The antibody Fv followed here covers a largely helical surface, with adjoining loops, on an RNA polymerase sigma-70 region 2 domain-containing protein from Sphingobacteriaceae. Lysine and arginine side chains line this surface beside a patch of aromatic and nonpolar residues. All structures are computed, and every effect on binding is a judgment drawn from how a prediction model rates the interface, not a measurement.

Target sequence: MEKLVITQLDDTELQTQFSGFYRDNFLKVKLTLVFMGVDEETAKDISQEAFAKLWSAWTQFETDAARMGFMKVVSKNLWIDRCRKSKYEGMYLSEAAYANSLSSDMLYYKELLEATEKALEPFKDDYRKIYFEIKLNGCSYKEVSERFQINIKTLERHMTKMSKTVRGYLEKYYAHLSLLVVLLNF

Starting Fv: VH: EVQLVESGGGLVQPGGSLRLSCAASGFTISDYEIHWVRQAPGQGLEWVAYIELENGIISYADSVKGRFTISADTSKNTAYLQMNSLRAEDTAVYYCARADSEITESGLSDYFGYWGQGTLVTVSS VL: DIQMTQSPSSLSASVGDRVTITCRASQSISSDVAWYQQKPGKAPKLLIYSTSTLQSGVPSRFSGSRSGTDFTLTISSLQPEDFATYYCQQEDWYNDGFTFGQGTKVEIK

Antibody residues are labelled HC (heavy chain) or LC (light chain), and unlabelled residues belong to the target. Numbering is sequential along each chain and follows no antibody scheme. Each design is compared with the parent sequence, meaning the best one so far.

## Design 1: CDR-H2 and CDR-L3

With HC Asn55→Gln + LC Glu91→Thr, predicted affinity falls. In the parent sequence, HC Asn55 hydrogen-bonds to Thr160, while LC Glu91 forms a salt bridge with Arg157 and a hydrogen bond with His158. The variant has no reliable pose, so its contacts are unknown. Threonine is short and uncharged and cannot supply that salt bridge, which may contribute.

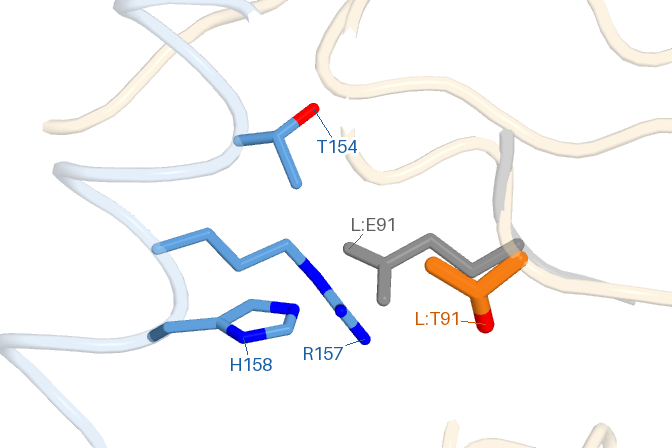
LC Glu91→Thr near Thr154, Arg157 and His158, overlaid on the parent's pose, with the old side chain gray, the new one orange and target residues blue. Here and below, any dashes link polar atoms that lie close in one sampled model; a bond that most other predictions lack is treated as absent in the text.

## Design 2: CDR-H1 and CDR-H2

HC Glu33→Gln + HC Tyr50→Gln is disfavored by the calculation. HC Glu33 pairs with Arg157 and Lys161, and the HC Tyr50 ring lies against Arg157. Again the model cannot place the variant with confidence. Removing both a negative charge and an aromatic face around the same arginine is a plausible cause.

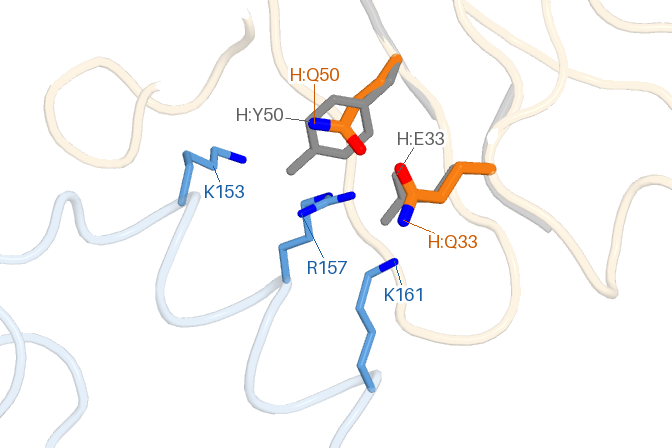
HC Glu33→Gln + HC Tyr50→Gln, overlaid on the parent's pose, with Lys153, Arg157 and Lys161.

## Design 3: CDR-H2 and CDR-H3

HC Tyr50→Phe + HC Ser101→Leu is expected to reduce affinity. Each mutation removes a hydroxyl group. Phenylalanine retains the ring that meets Arg157, but leucine adds bulk and cannot reproduce the serine's side-chain hydrogen bond to Lys161. Without a dependable pose, either change could be responsible.

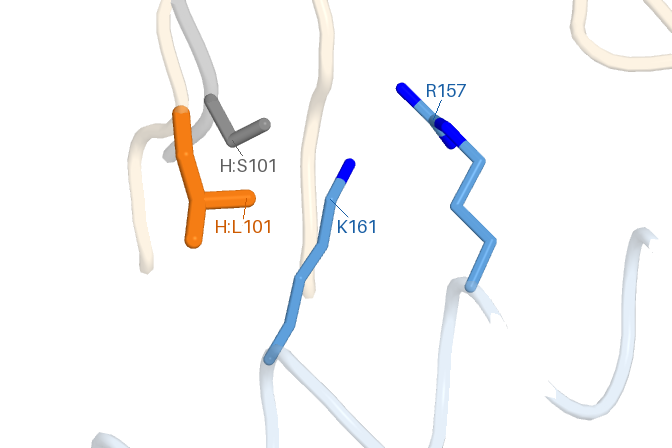
HC Ser101→Leu beside Arg157 and Lys161.

## Design 4: HC positions 52 and 101

For HC Glu52→Tyr + HC Ser101→Thr, predicted affinity rises. The glutamate in CDR-H2 only grazes Thr160, whereas tyrosine rests against Thr160 and Lys161. HC Thr101 retains a hydroxyl and the hydrogen bond to Lys161. Nearby, HC Glu54 gains contact with Thr160, and HC Ile57 with Arg157.

A broad ring can cover the hydrocarbon stem of a lysine, so fuller packing may explain the gain, though neither mutation is tested alone. Both enter the parent sequence.

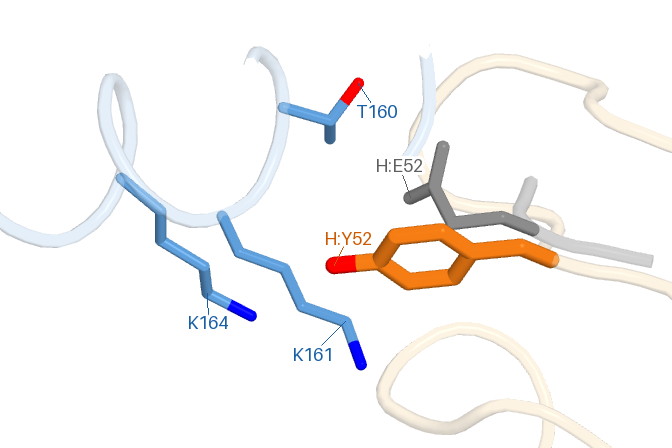
HC Glu52→Tyr with Thr160, Lys161 and Lys164.

## Design 5: HC positions 52 and 108

HC Tyr52→Gly + HC Leu108→Glu leaves predicted affinity about the same. Glycine gives up the tyrosine's packing. In CDR-H3, HC Leu108 touches Phe123, Tyr127, His158 and Lys161, while glutamate packs only against Tyr127 but adds a salt bridge to Lys161. HC Glu33 loses its own bridge to that lysine.

The new charge pair may offset some lost packing, but the contacts do not fully explain the tie. The parent sequence stays.

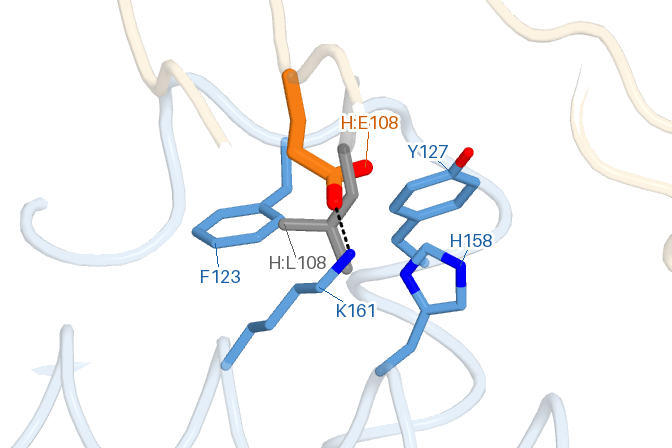
HC Leu108→Glu among Phe123, Tyr127, His158 and Lys161.

## Design 6: Within CDR-H3

The variant HC Glu105→Lys + HC Leu108→Ile is predicted to bind more tightly. HC Glu105 makes little contact, but lysine hydrogen-bonds to the Glu121 backbone and meets Pro122 through packing and a main-chain hydrogen bond. HC Ile108 keeps Tyr127 and His158, and reaches Met162 in place of Phe123 and Lys161.

The loop seems better seated, even though the lysine's positive charge lies close to Arg128. Both mutations are carried forward.

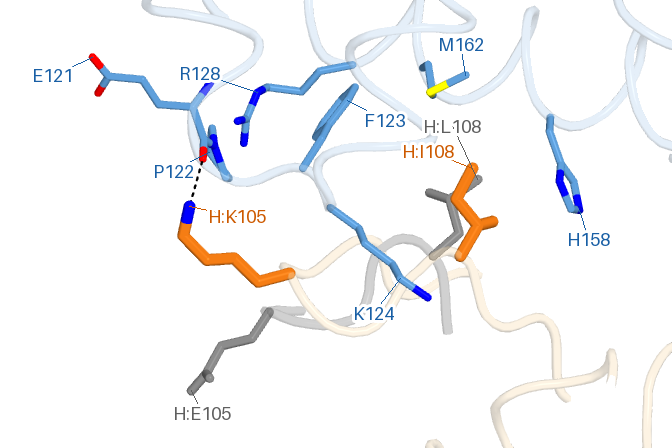
HC Leu108→Ile + HC Glu105→Lys with Glu121, Pro122, Phe123, Arg128, His158 and Met162.

## Design 7: HC positions 57 and 104

HC Ile57→Leu + HC Thr104→Ser is favored by the calculation. Leucine maintains packing against Lys153 and Glu156 and recovers the Arg157 contact lost in design 6. Where threonine merely brushes the target, HC Ser104 forms a main-chain hydrogen bond with Lys124.

Both mutations remove a branch next to the backbone, which may let these loops settle closer. The pair joins the parent sequence.

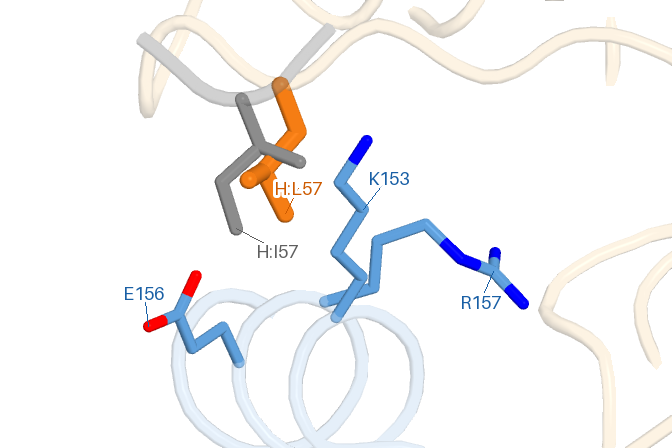
HC Ile57→Leu against Lys153, Glu156 and Arg157.

## Design 8: CDR-H3 and CDR-L3

With HC Ser104→Glu + LC Tyr94→Phe, predicted affinity falls sharply. HC position 104 loses its main-chain bond to Lys124, and LC position 94 loses its backbone bond to Asn151. HC Lys105 also gives up its Glu121 bond and Pro122 packing.

Since backbone contacts disappear after side-chain changes, the loops have probably shifted. Glutamate finds no salt bridge, despite this basic surface.

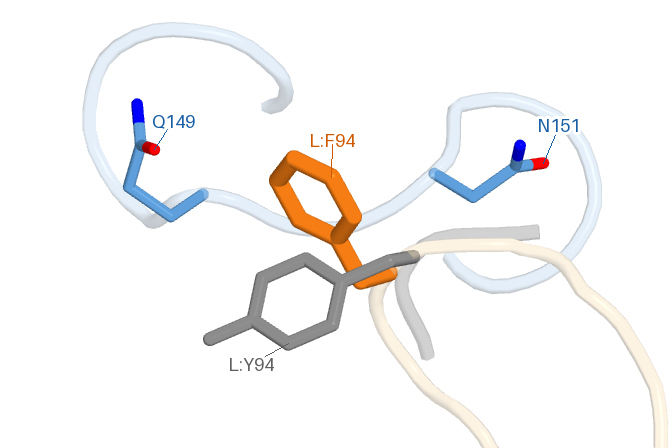
LC Tyr94→Phe near Gln149 and Asn151.

## Design 9: HC position 50 and LC position 96

Predicted affinity decreases for HC Tyr50→Gln + LC Asp96→Glu. Glutamine hydrogen-bonds to Arg157 but loses the ring's packing. In the parent sequence, LC Asp96 bridges to Arg157, hydrogen-bonds to Thr154 and touches Asn151 and Lys153. The longer glutamate instead pairs with Lys153 and abandons the rest.

Keeping a charge therefore need not keep its partner. As in design 2, weaker engagement of Arg157 is a likely explanation.

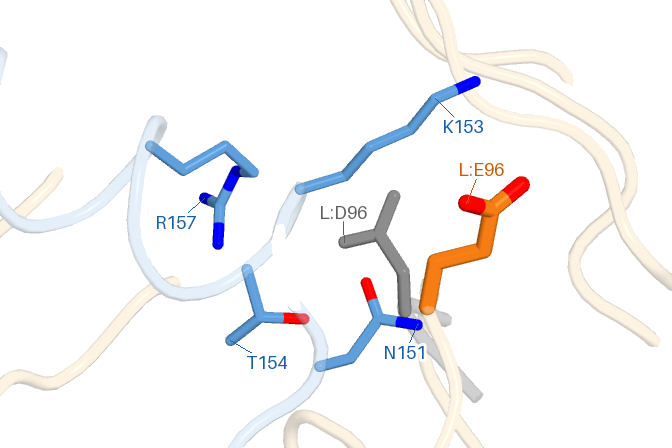
LC Asp96→Glu with Asn151, Lys153, Thr154 and Arg157.

## Design 10: Within CDR-H2

The variant HC Tyr52→Ile + HC Leu57→Glu is predicted to bind much more weakly. Isoleucine scarcely reaches Arg157, whereas tyrosine covers Arg157, Thr160 and Lys161. HC Glu57 gains a hydrogen bond to Thr160, but loses the leucine's packing and puts a negative charge beside Glu156.

Because design 5 tolerates losing the tyrosine, charge repulsion and lost packing at HC position 57 are the stronger suspects, although the backgrounds differ.

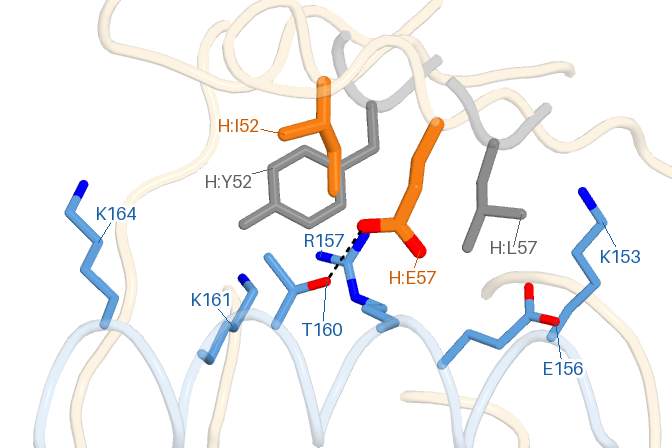
HC Leu57→Glu + HC Tyr52→Ile with Lys153, Glu156, Arg157, Thr160 and Lys161.

## Design 11: HC positions 105 and 110

HC Lys105→Gly + HC Asp110→Glu makes little difference to predicted affinity. Glycine retains the main-chain bond to Pro122, shedding the lysine's other contacts along with its unfavorable proximity to Arg128. HC Glu110 bridges to Arg157 and Lys161 just as aspartate does.

This suggests that the lysine side chain is dispensable and that HC position 110 accepts either acid. The parent sequence is retained.

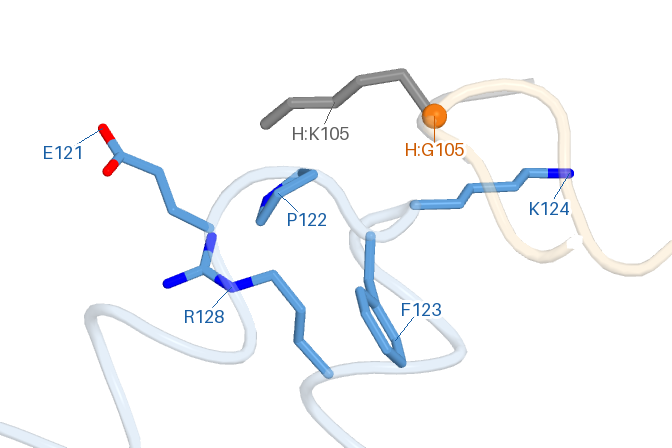
HC Lys105→Gly near Glu121, Pro122 and Arg128.

## Design 12: HC positions 105 and 106

The calculation disfavors HC Lys105→His + HC Ser106→Tyr. Histidine, like glycine, keeps only the main-chain bond to Pro122. HC Ser106 lightly touches Lys124, and tyrosine finds no lasting partner.

Given the glycine result, lost lysine contacts hardly explain the decline. The bulky rings may suit this loop poorly, but the contacts do not show it.

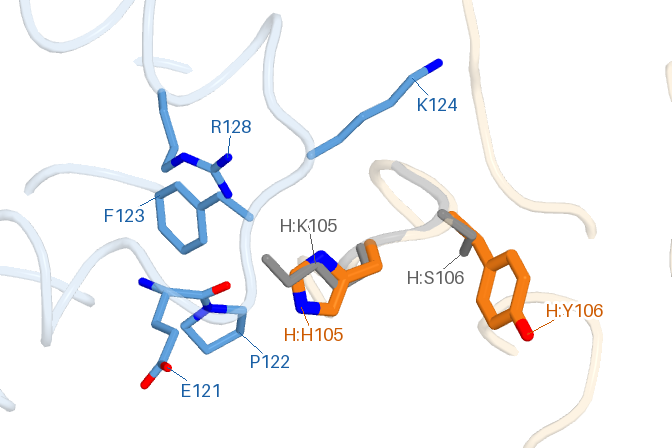
HC Lys105→His + HC Ser106→Tyr near Glu121, Pro122, Lys124 and Arg128.

## Design 13: HC position 105 and LC position 96

HC Lys105→Met + LC Asp96→Asn is expected to reduce affinity greatly. Methionine preserves the packing and main-chain bond at Pro122, though not the Glu121 bond. Asparagine resembles aspartate in shape but is neutral, and it retains only Lys153 packing, losing the Arg157 salt bridge and Thr154 hydrogen bond.

Read alongside designs 9 and 11, this points toward LC Asp96 as the costlier loss, without isolating it.

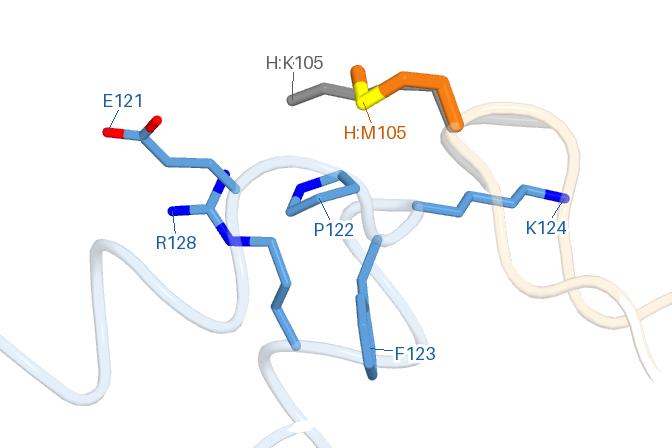
HC Lys105→Met near Glu121, Pro122 and Arg128.

## Design 14: Within CDR-L3

Predicted affinity increases with LC Trp93→Ser + LC Gly97→Ser. The tryptophan packs against Tyr127, Ile150, Thr154 and His158, while serine keeps only its main-chain bond to Asn151. Neither residue at LC position 97 makes steady contact with the target.

The contacts do not account for this gain. Relief of crowding or a better loop shape is possible. Both mutations are kept.

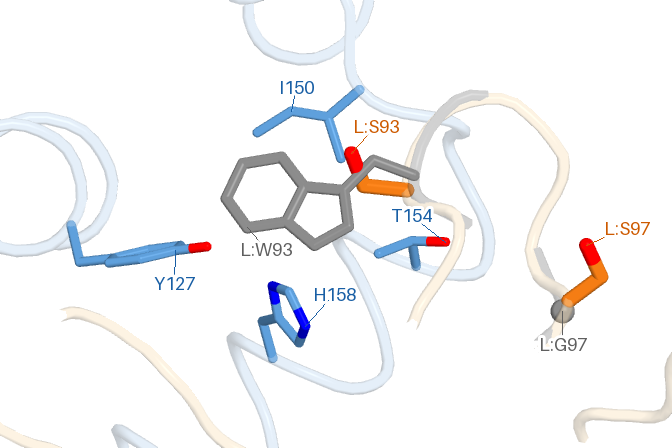
LC Trp93→Ser + LC Gly97→Ser with Tyr127, Ile150, Thr154 and His158.

## What the predictions favor

Design 14 is the best overall, combining the mutations of designs 4, 6, 7 and 14. Its predicted affinity is far above that of the starting Fv, and its modelled interface is moderately confident.

Final Fv: VH: EVQLVESGGGLVQPGGSLRLSCAASGFTISDYEIHWVRQAPGQGLEWVAYIYLENGLISYADSVKGRFTISADTSKNTAYLQMNSLRAEDTAVYYCARADTEISKSGISDYFGYWGQGTLVTVSS VL: DIQMTQSPSSLSASVGDRVTITCRASQSISSDVAWYQQKPGKAPKLLIYSTSTLQSGVPSRFSGSRSGTDFTLTISSLQPEDFATYYCQQEDSYNDSFTFGQGTKVEIK

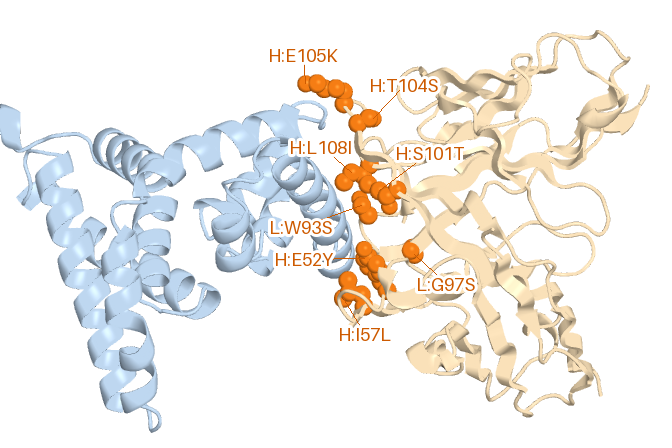
The final complex, with the target pale blue, the antibody pale orange and side chains that differ from the start as orange spheres.

Because mutations come in pairs, preferences at individual positions remain inferences. The predictions favor acids around Arg157 and Lys161: HC Glu33, LC Glu91, either acid at HC position 110, and specifically aspartate at LC position 96. They also favor packing along these long basic side chains, from HC Tyr50, Tyr52 and Leu57, and a small hydroxyl-bearing residue at HC position 101 for Lys161.

HC Ile103 and Ile108 cover the patch formed by Phe123, Tyr127, His158 and Met162. At the edges, main-chain bonds from HC positions 104 and 105 and LC positions 93 and 94 hold the target's loops, and serine suffices at HC 104 and LC 93.

The calculations argue against neutralizing the acids around Arg157, replacing HC Tyr50, placing an acid beside Glu156, or adding bulk at HC positions 104 and 106.